# Nanobody substitutions against a TrmB domain protein

The target is a transcription regulator TrmB N-terminal domain-containing protein from Halalkalicoccus.

Target sequence: MNSQQPIANQSEATVEPVPPSLDSSTSKLVYVYLSSSESATIDELHAALDVEKLTLYPILNTLMTANLVTQSEGRYSCQNHSICEMGS

Starting nanobody, numbered sequentially along the chain: QVQLQESGGGLVQPGGSLRLSCAASGSNISDYIVGWYRQVPGKERELVATIEPNGDTAFADSARGRFTISRGNAKNTVYLQMNNLKPEDTAVYYCWSQDERKSGSQTWGQGTQVTVSS

Computed backbone of the complex, before any changes:
Amino acid sequence: MNSQQPIANQSEATVEPVPPSLDSSTSKLVYVYLSSSESATIDELHAALDVEKLTLYPILNTLMTANLVTQSEGRYSCQNHSICEMGS
Amino acid sequence: QVQLQESGGGLVQPGGSLRLSCAASGSNISDYIVGWYRQVPGKERELVATIEPNGDTAFADSARGRFTISRGNAKNTVYLQMNNLKPEDTAVYYCWSQDERKSGSQTWGQGTQVTVSS
């Protein structure tokens, strides 16, 4: 299980922009968007990515099960650790 | 804590209709997103329909135009109306819900079998 990139204060870690464990291009797109936007609702993801909600919900559930994404009050966000800090 | 119980499955001929019910207990599901997944043996579950607390619905391409989803809030129940059923709709159908407010918890029902066969 590989987690994705980087690095605010990690001097040793080399991290990838998207975790290698993500299998589909749509899943990677959703994850990258959440990494750069801090959080989004399902409607915001649908509008921003032009991905149907029926595709988004299973992707988000998979990402949450893998501890890459969390959800609170209708908003999805990248799990707060080094792989979520793209260029931070 | 919400619990979900599906009903309404069965054997039906191609072109027929069924209405599945997802009855909830423990919490009022009008504040939850509710969806229906289906699973063919040996395959992953497929999300086919959702209804949000505001009443917005969405459907998989395979279900669009044939299925509708609705809430019976007085009965704390969500319904999936399936029309013009095809053999490829044969699966176990699971009700699923997610609390969108503060917790994000998910709940699954036990499933109900739908078989479309002549």
């Amino acid at each position: 299980m590989n987690s994705q990139q980087p690095i605010a204060n990690q001097s040793e870690a080399t991290v990838e922009p998207v975790p290698p464990s993500l299998d589909s291009s749509t899943s990677k797109l959703v994850y990258v968007y959440l990494s750069s936007s801090e959080s989004a609702t399902i409607d915001e993801l649908h509008a921003a990515l032009d991905v149907e909600k029926l595709t988004l919900y299973p992707i988000l559930n998979t990402l949450m099960t893998a501890n890459l994404v969390t959800q609170s009050e209708g908003r999805y966000s990248c799990q707060n650790h080094s792989i979520c800090e793209m260029g931070s | 804590q919400v619990q979900l119980q599906e009903s309404g499955g069965g054997l039906v001929q191609p072109g027929g209709s069924l209405r599945l019910s997802c009855a909830a207990s423990g919490s009022n599901i009008s504040d939850y997103i509710v969806g229906w997944y289906r699973q063919v043996p040996g395959k992953e579950r497929e999300l086919v329909a959702t209804i949000e607390p505001n009443g917005d619905t969405a459907f998989a391409d395979s279900a669009r135009g044939r299925f509708t989803i609705s809430r019976g809030n007085a009965k704390n129940t969500v319904y999936l109306q399936m029309n013009n059923l095809k053999p490829e709709d044969t699966a176990v159908y699971y009700c699923w819900s997610q609390d969108e407010r503060k917790s994000g918890s998910q709940t699954w029902g036990q499933g109900t079998q739908v078989t479309v066969s002549s």

All structures and effects on binding here are computed, and none has been tested by experiment.

## Round 1

Q: The binder's E52, in CDR2, forms a salt bridge with target K53 and a hydrogen bond to Y57, but lies near the like-charged D43. What does E52Q do?

A: It ranks far worse, with no reliable binding pose. Glutamine can still hydrogen-bond but has no charge, so attraction to K53 probably outweighs repulsion from D43.

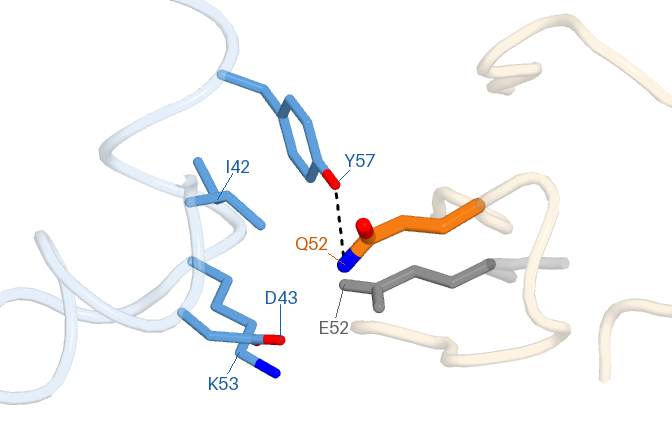
E52Q beside target D43, K53 and Y57, with the old side chain gray, the new one orange and target residues blue. The close-ups each come from a single predicted structure, whose polar contacts are dashed; the discussion ignores those that don't recur across predictions.

## Round 2

Q: Binder T50 packs against target Y57, Q98 hydrogen-bonds to Y76, and E100 and R101 pair backbones with G74 and E73. How do T50S, Q98M, E100V and R101D fare together?

A: Computed binding drops sharply, and no convincing complex forms. Losing Q98's amide or placing aspartate near target E73 could hurt, but neither is isolated.

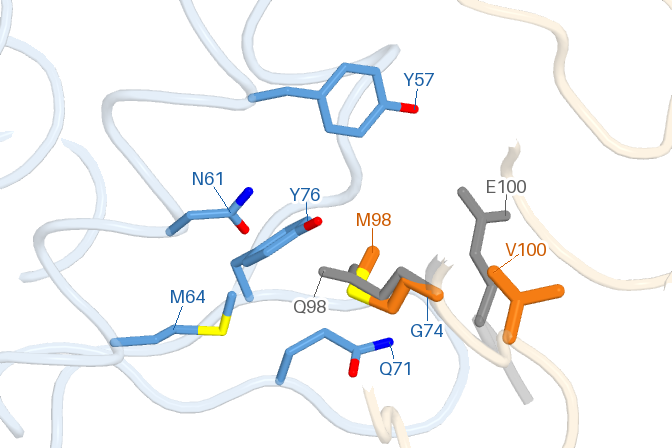
E100V and Q98M with target Y57, Q71, G74 and Y76.

## Round 3

Q: F59, in the binder's CDR2, only grazes target L54. What follows from F59W?

A: The design ranks worse. Tryptophan also just grazes L54, while binder W96 gains packing on target N61. These contacts do not explain the decline.

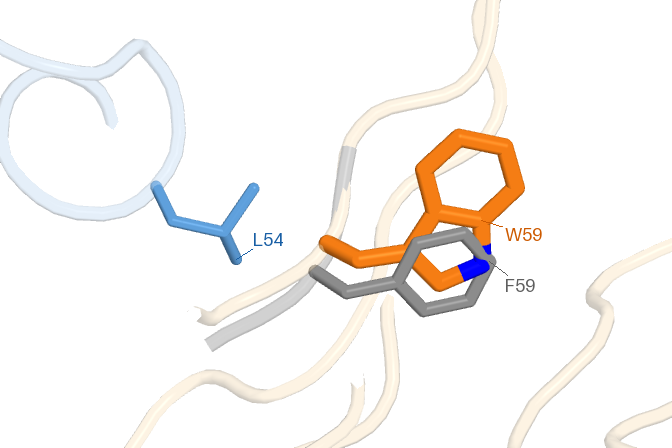
F59W near target L54.

## Round 4

Q: E100, in the binder's CDR3, rests against target G74 and hydrogen-bonds to it through the backbone. What is the effect of E100Q?

A: It is predicted to boost binding and becomes the incumbent. Q100 makes backbone hydrogen bonds with both E73 and G74. Removing a negative charge may let the loop settle beside the acidic E73.

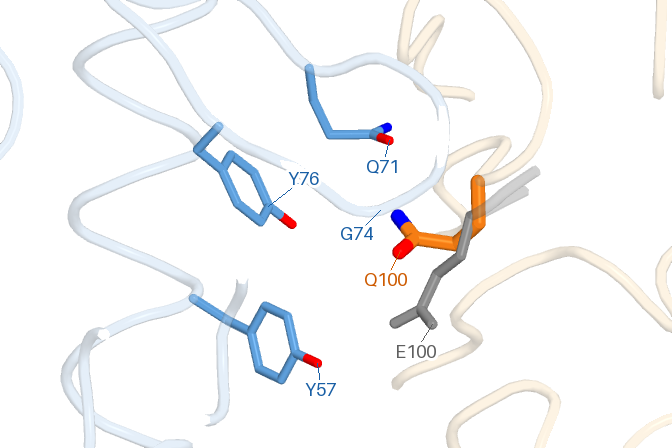
E100Q with target Y57, Q71, G74 and Y76.

## Round 5

Q: I33, in the binder's CDR1, packs against target Y57. How does I33L compare?

A: It ranks better and joins E100Q in the incumbent. Leucine keeps the Y57 contact, while binder A58 gains packing on target K53 and binder D56 approaches the like-charged D43. Branching farther from the backbone may fit the tyrosine ring better.

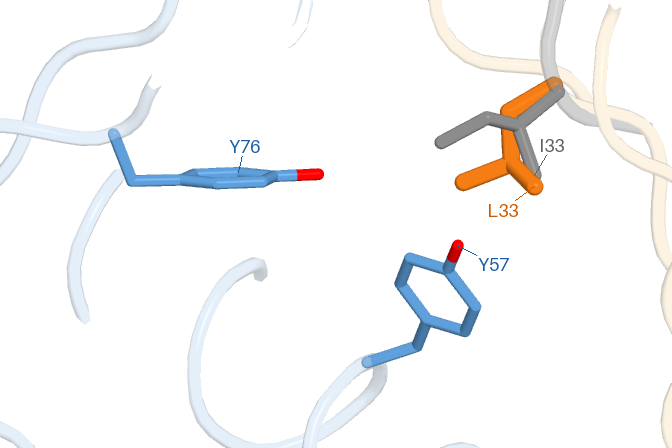
I33L beside target Y57 and Y76.

## Round 6

Q: Binder E52 engages target K53 and Y57, A58 packs on K53, F59 brushes L54, and G104 brushes M64 and Q71. What comes of E52D, A58L, F59E and G104N?

A: The variant ranks far worse. L58 packs against K53, L54 and Y57, but D52 loses the salt bridge and hydrogen bond, and CDR3 loses hydrogen bonds to target Q71. Aspartate may be too short, though the other substitutions could contribute.

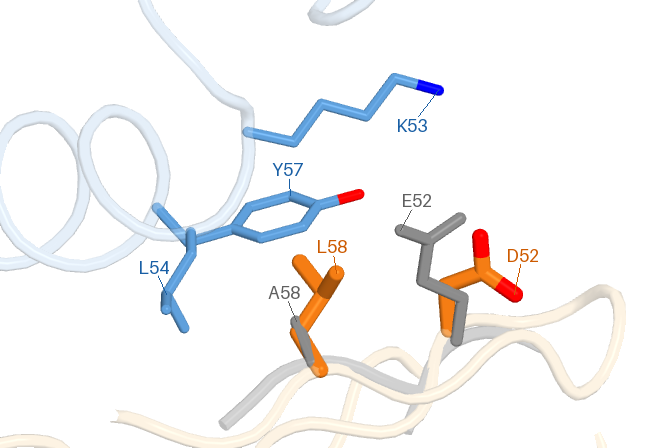
A58L and E52D with target K53, L54 and Y57.

## Round 7

Q: K102, in the binder's CDR3, lightly touches target Q71, S72 and E73. Does K102R matter?

A: Computed binding is essentially unchanged, and the incumbent stays. Arginine merely skims Q71 and S72, so exchanging these positive side chains seems to add nothing.

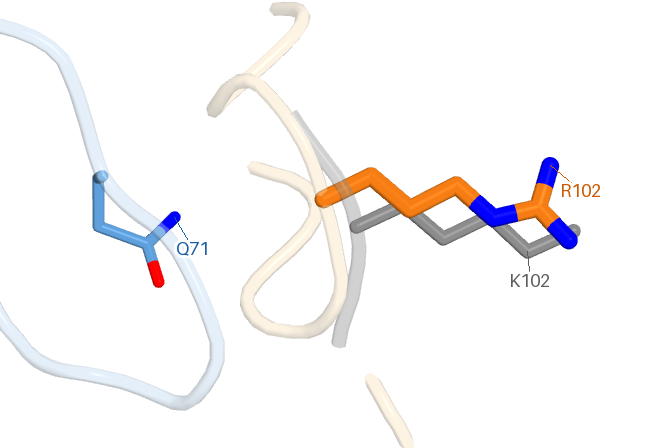
K102R near target Q71.

## Round 8

Q: Binder L33 lies against target Y57. What happens with L33F?

A: Computed binding falls steeply, and no pose is dependable. A rigid aromatic ring is probably too bulky for the space leucine fills.

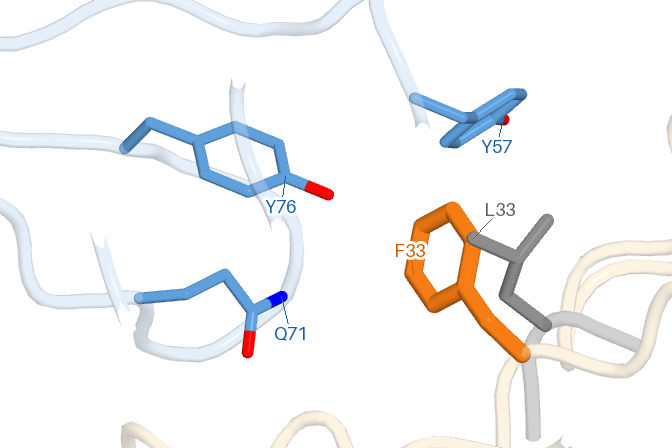
L33F with target Y57, Q71 and Y76.

## Round 9

Q: T50, in the binder's CDR2, also packs against target Y57. How does T50H fare?

A: It ranks about level with the incumbent and is not kept. Histidine reaches both L54 and Y57, and binder Y37 and Q106 gain packing on target P58 and M64. The like-charge approaches to D43 disappear, but so does binder A58's contact with K53. Gains and losses may cancel.

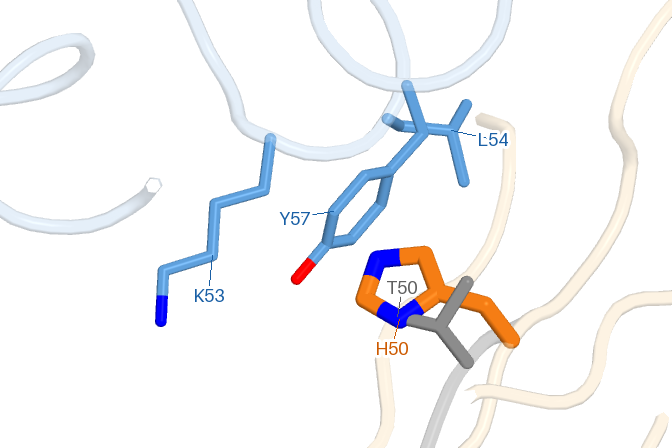
T50H beside target K53, L54 and Y57.

## Round 10

Q: In the incumbent's CDR3, Q98 hydrogen-bonds to target N61, Q71 and Y76 and packs against M64. What does Q98Y do?

A: It is predicted to diminish binding greatly, leaving no credible pose. A slim amide can both donate and accept hydrogen bonds among these polar neighbours, and a large ring probably cannot fit in its place.

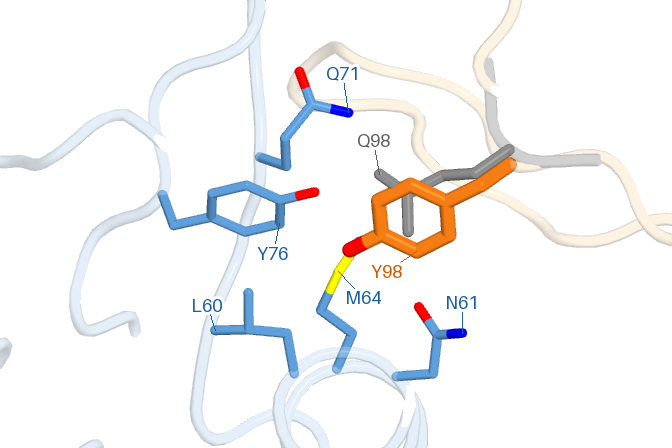
Q98Y among target N61, M64, Q71 and Y76.

## Round 11

Q: Binder L33 contacts the side chain of target Y57. What results from L33G?

A: The design ranks far worse and finds no reliable pose. Glycine has no side chain to cover Y57 and may loosen CDR1. Together with round 8, this suggests a need for a medium-sized hydrophobic residue.

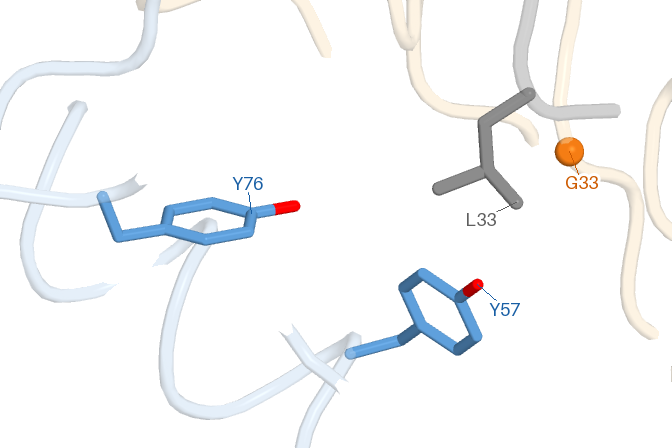
L33G near target Y57 and Y76.

## Round 12

Q: Binder A58 packs on target K53, and Q106 on N61, while K102 and S103 lightly touch the region around Q71. How do A58N, K102Y, S103T and Q106E perform together?

A: Computed binding goes up, and all four enter the incumbent. N58 packs against K53 and L54, and Y102's backbone hydrogen-bonds to Q71. T103 packs against M64 and T70 and bonds to Q71's backbone through both its own backbone and its hydroxyl. E106 only brushes N61 and T65. Closer pairing of CDR3 with the target strand is a plausible cause, but this round cannot apportion credit.

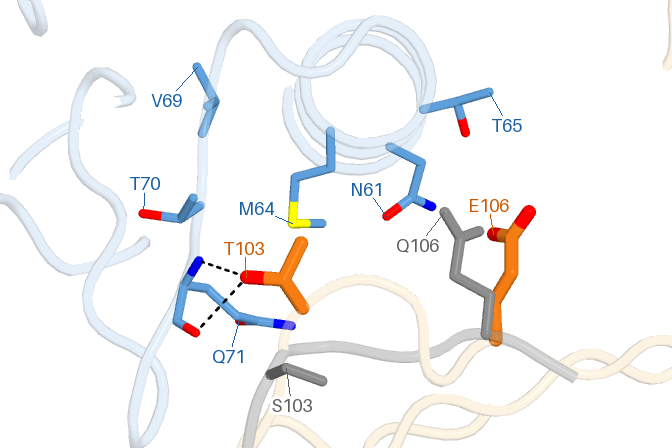
S103T and Q106E with target N61, M64, T65, T70 and Q71.

## Round 13

Q: Binder F59 still makes only glancing contact with target L54. What does F59I change?

A: The ranking holds roughly steady, so the incumbent remains. Isoleucine is just as peripheral, although binder T50 gains packing on L54. An aromatic ring appears unnecessary here.

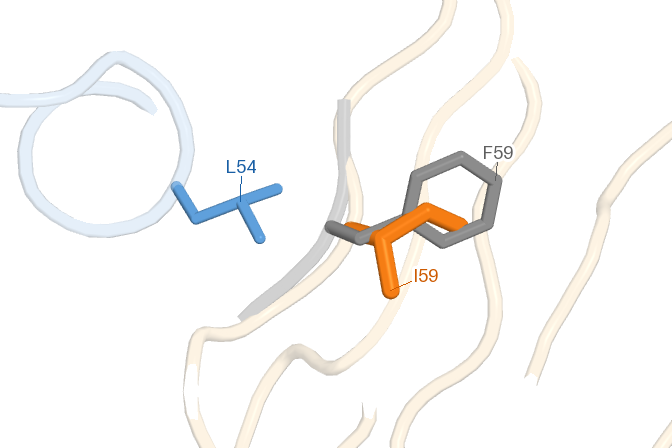
F59I near target L54.

## Round 14

Q: Binder T103 packs against target M64 and T70 and hydrogen-bonds to Q71's backbone. What is the effect of T103S?

A: Computed binding goes down. Serine retains only a faint contact with Q71, and binder Q98, Q100 and R101 lose contacts with target Q71 or E73. Both side chains carry a hydroxyl, so threonine's methyl probably supplies packing and steadies the strand pairing. This reversal supports a role for S103T in round 12.

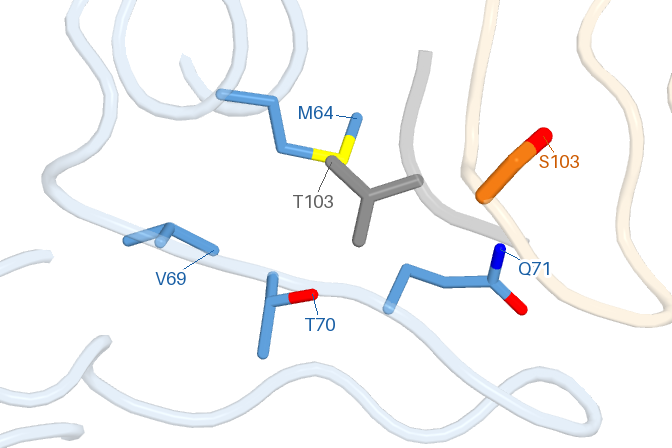
T103S beside target M64, V69, T70 and Q71.

## Round 15

Q: D99, in the binder's CDR3, hardly touches target Q71. How does D99T compare?

A: It ranks far worse. T99 makes no lasting target contact, the pose shifts, and binder Q98 trades its hydrogen bonds with target N61 and Q71 for bonding to Y76. Aspartate may help shape the loop, since its own contact explains little.

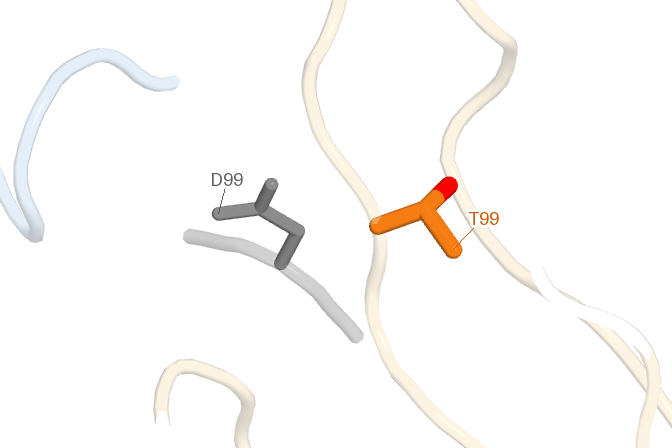
D99T, with no target residue close enough to be drawn.

## Round 16

Q: Binder L33 packs on target Y57 and R101 on E73, while Y102 and T103 hydrogen-bond to Q71. What follows from L33E, R101S, Y102F and T103K?

A: Computed binding declines sharply, and the nanobody adopts a different pose. K103 forms a salt bridge with E73, but E33 only grazes L54, and S101 and F102 have no steady contacts. The new charge pair apparently cannot replace the lost packing and strand pairing, though no single substitution can be blamed.

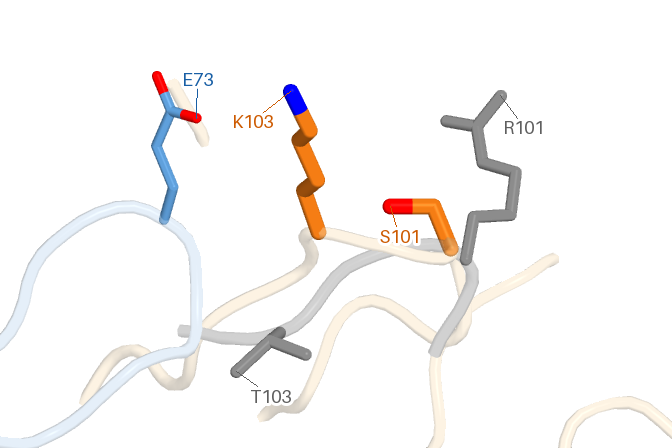
T103K and R101S with target E73.

## Round 17

Q: Binder T50 sits against target Y57. What does T50W do?

A: It ranks far worse, without a trustworthy pose. Histidine is tolerated here, so tryptophan's larger double ring probably exceeds the available room.

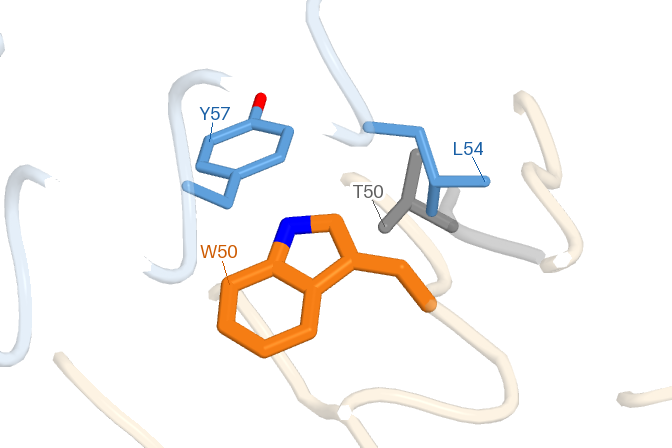
T50W beside target L54 and Y57.

## Round 18

Q: Binder N58 packs on target K53 and L54, and W96 brushes N61. Q100 lies along Q71, E73 and G74 and hydrogen-bonds to Y76, while R101 packs on E73. How do N58L, W96H, Q100L and R101G fare?

A: The set is predicted to diminish binding. L58 packs against K53 and Y57, H96 stays marginal, and L100 and G101 make backbone bonds to the target loop. However, leucine cannot hydrogen-bond to Y76, and binder Q98 loses its bonds to N61 and Q71. These polar losses may matter, but the substitutions cannot be separated.

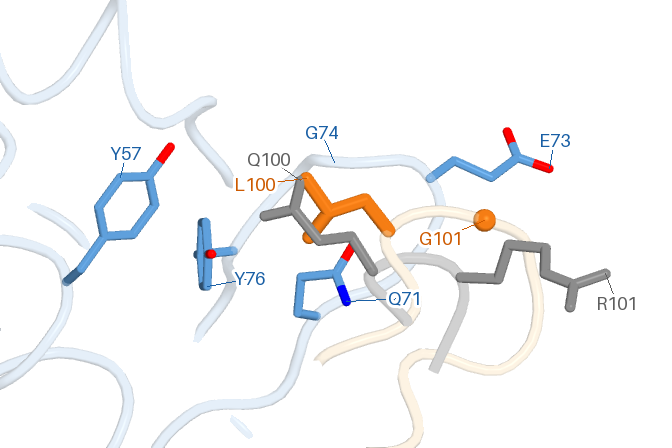
Q100L and R101G with target Q71, E73, G74 and Y76.

## The final design and what the target favors

The best design is the incumbent from round 12, carrying I33L, A58N, E100Q, K102Y, S103T and Q106E. It ranks far better than the start, and its interface is predicted with confidence.

Final sequence: QVQLQESGGGLVQPGGSLRLSCAASGSNISDYLVGWYRQVPGKERELVATIEPNGDTNFADSARGRFTISRGNAKNTVYLQMNNLKPEDTAVYYCWSQDQRYTGSETWGQGTQVTVSS

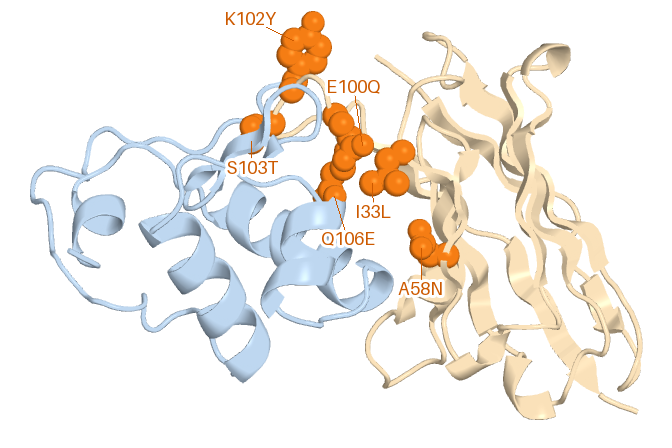
The whole final complex, with the target pale blue, the binder pale orange and side chains that differ from the start as orange spheres.

On the target's helical face, Y57 is surrounded by binder L33, T50 and framework L47, which also covers L54 and P58. The predictions favor leucine at binder position 33, threonine or histidine at 50, and glutamate at 52 to reach target K53 and Y57. N58 adds packing, though its own benefit is not isolated.

Along target T70 to Y76, they favor backbone pairing with CDR3. That loop does best with neutral amides at 98 and 100, threonine at 103 against target M64 and T70, and aspartate retained at 99 despite its scant contact.

The predictions argue against phenylalanine or glycine at binder position 33, tryptophan at 50 or 59, tyrosine at 98, serine at 103, and removing the charge at 52.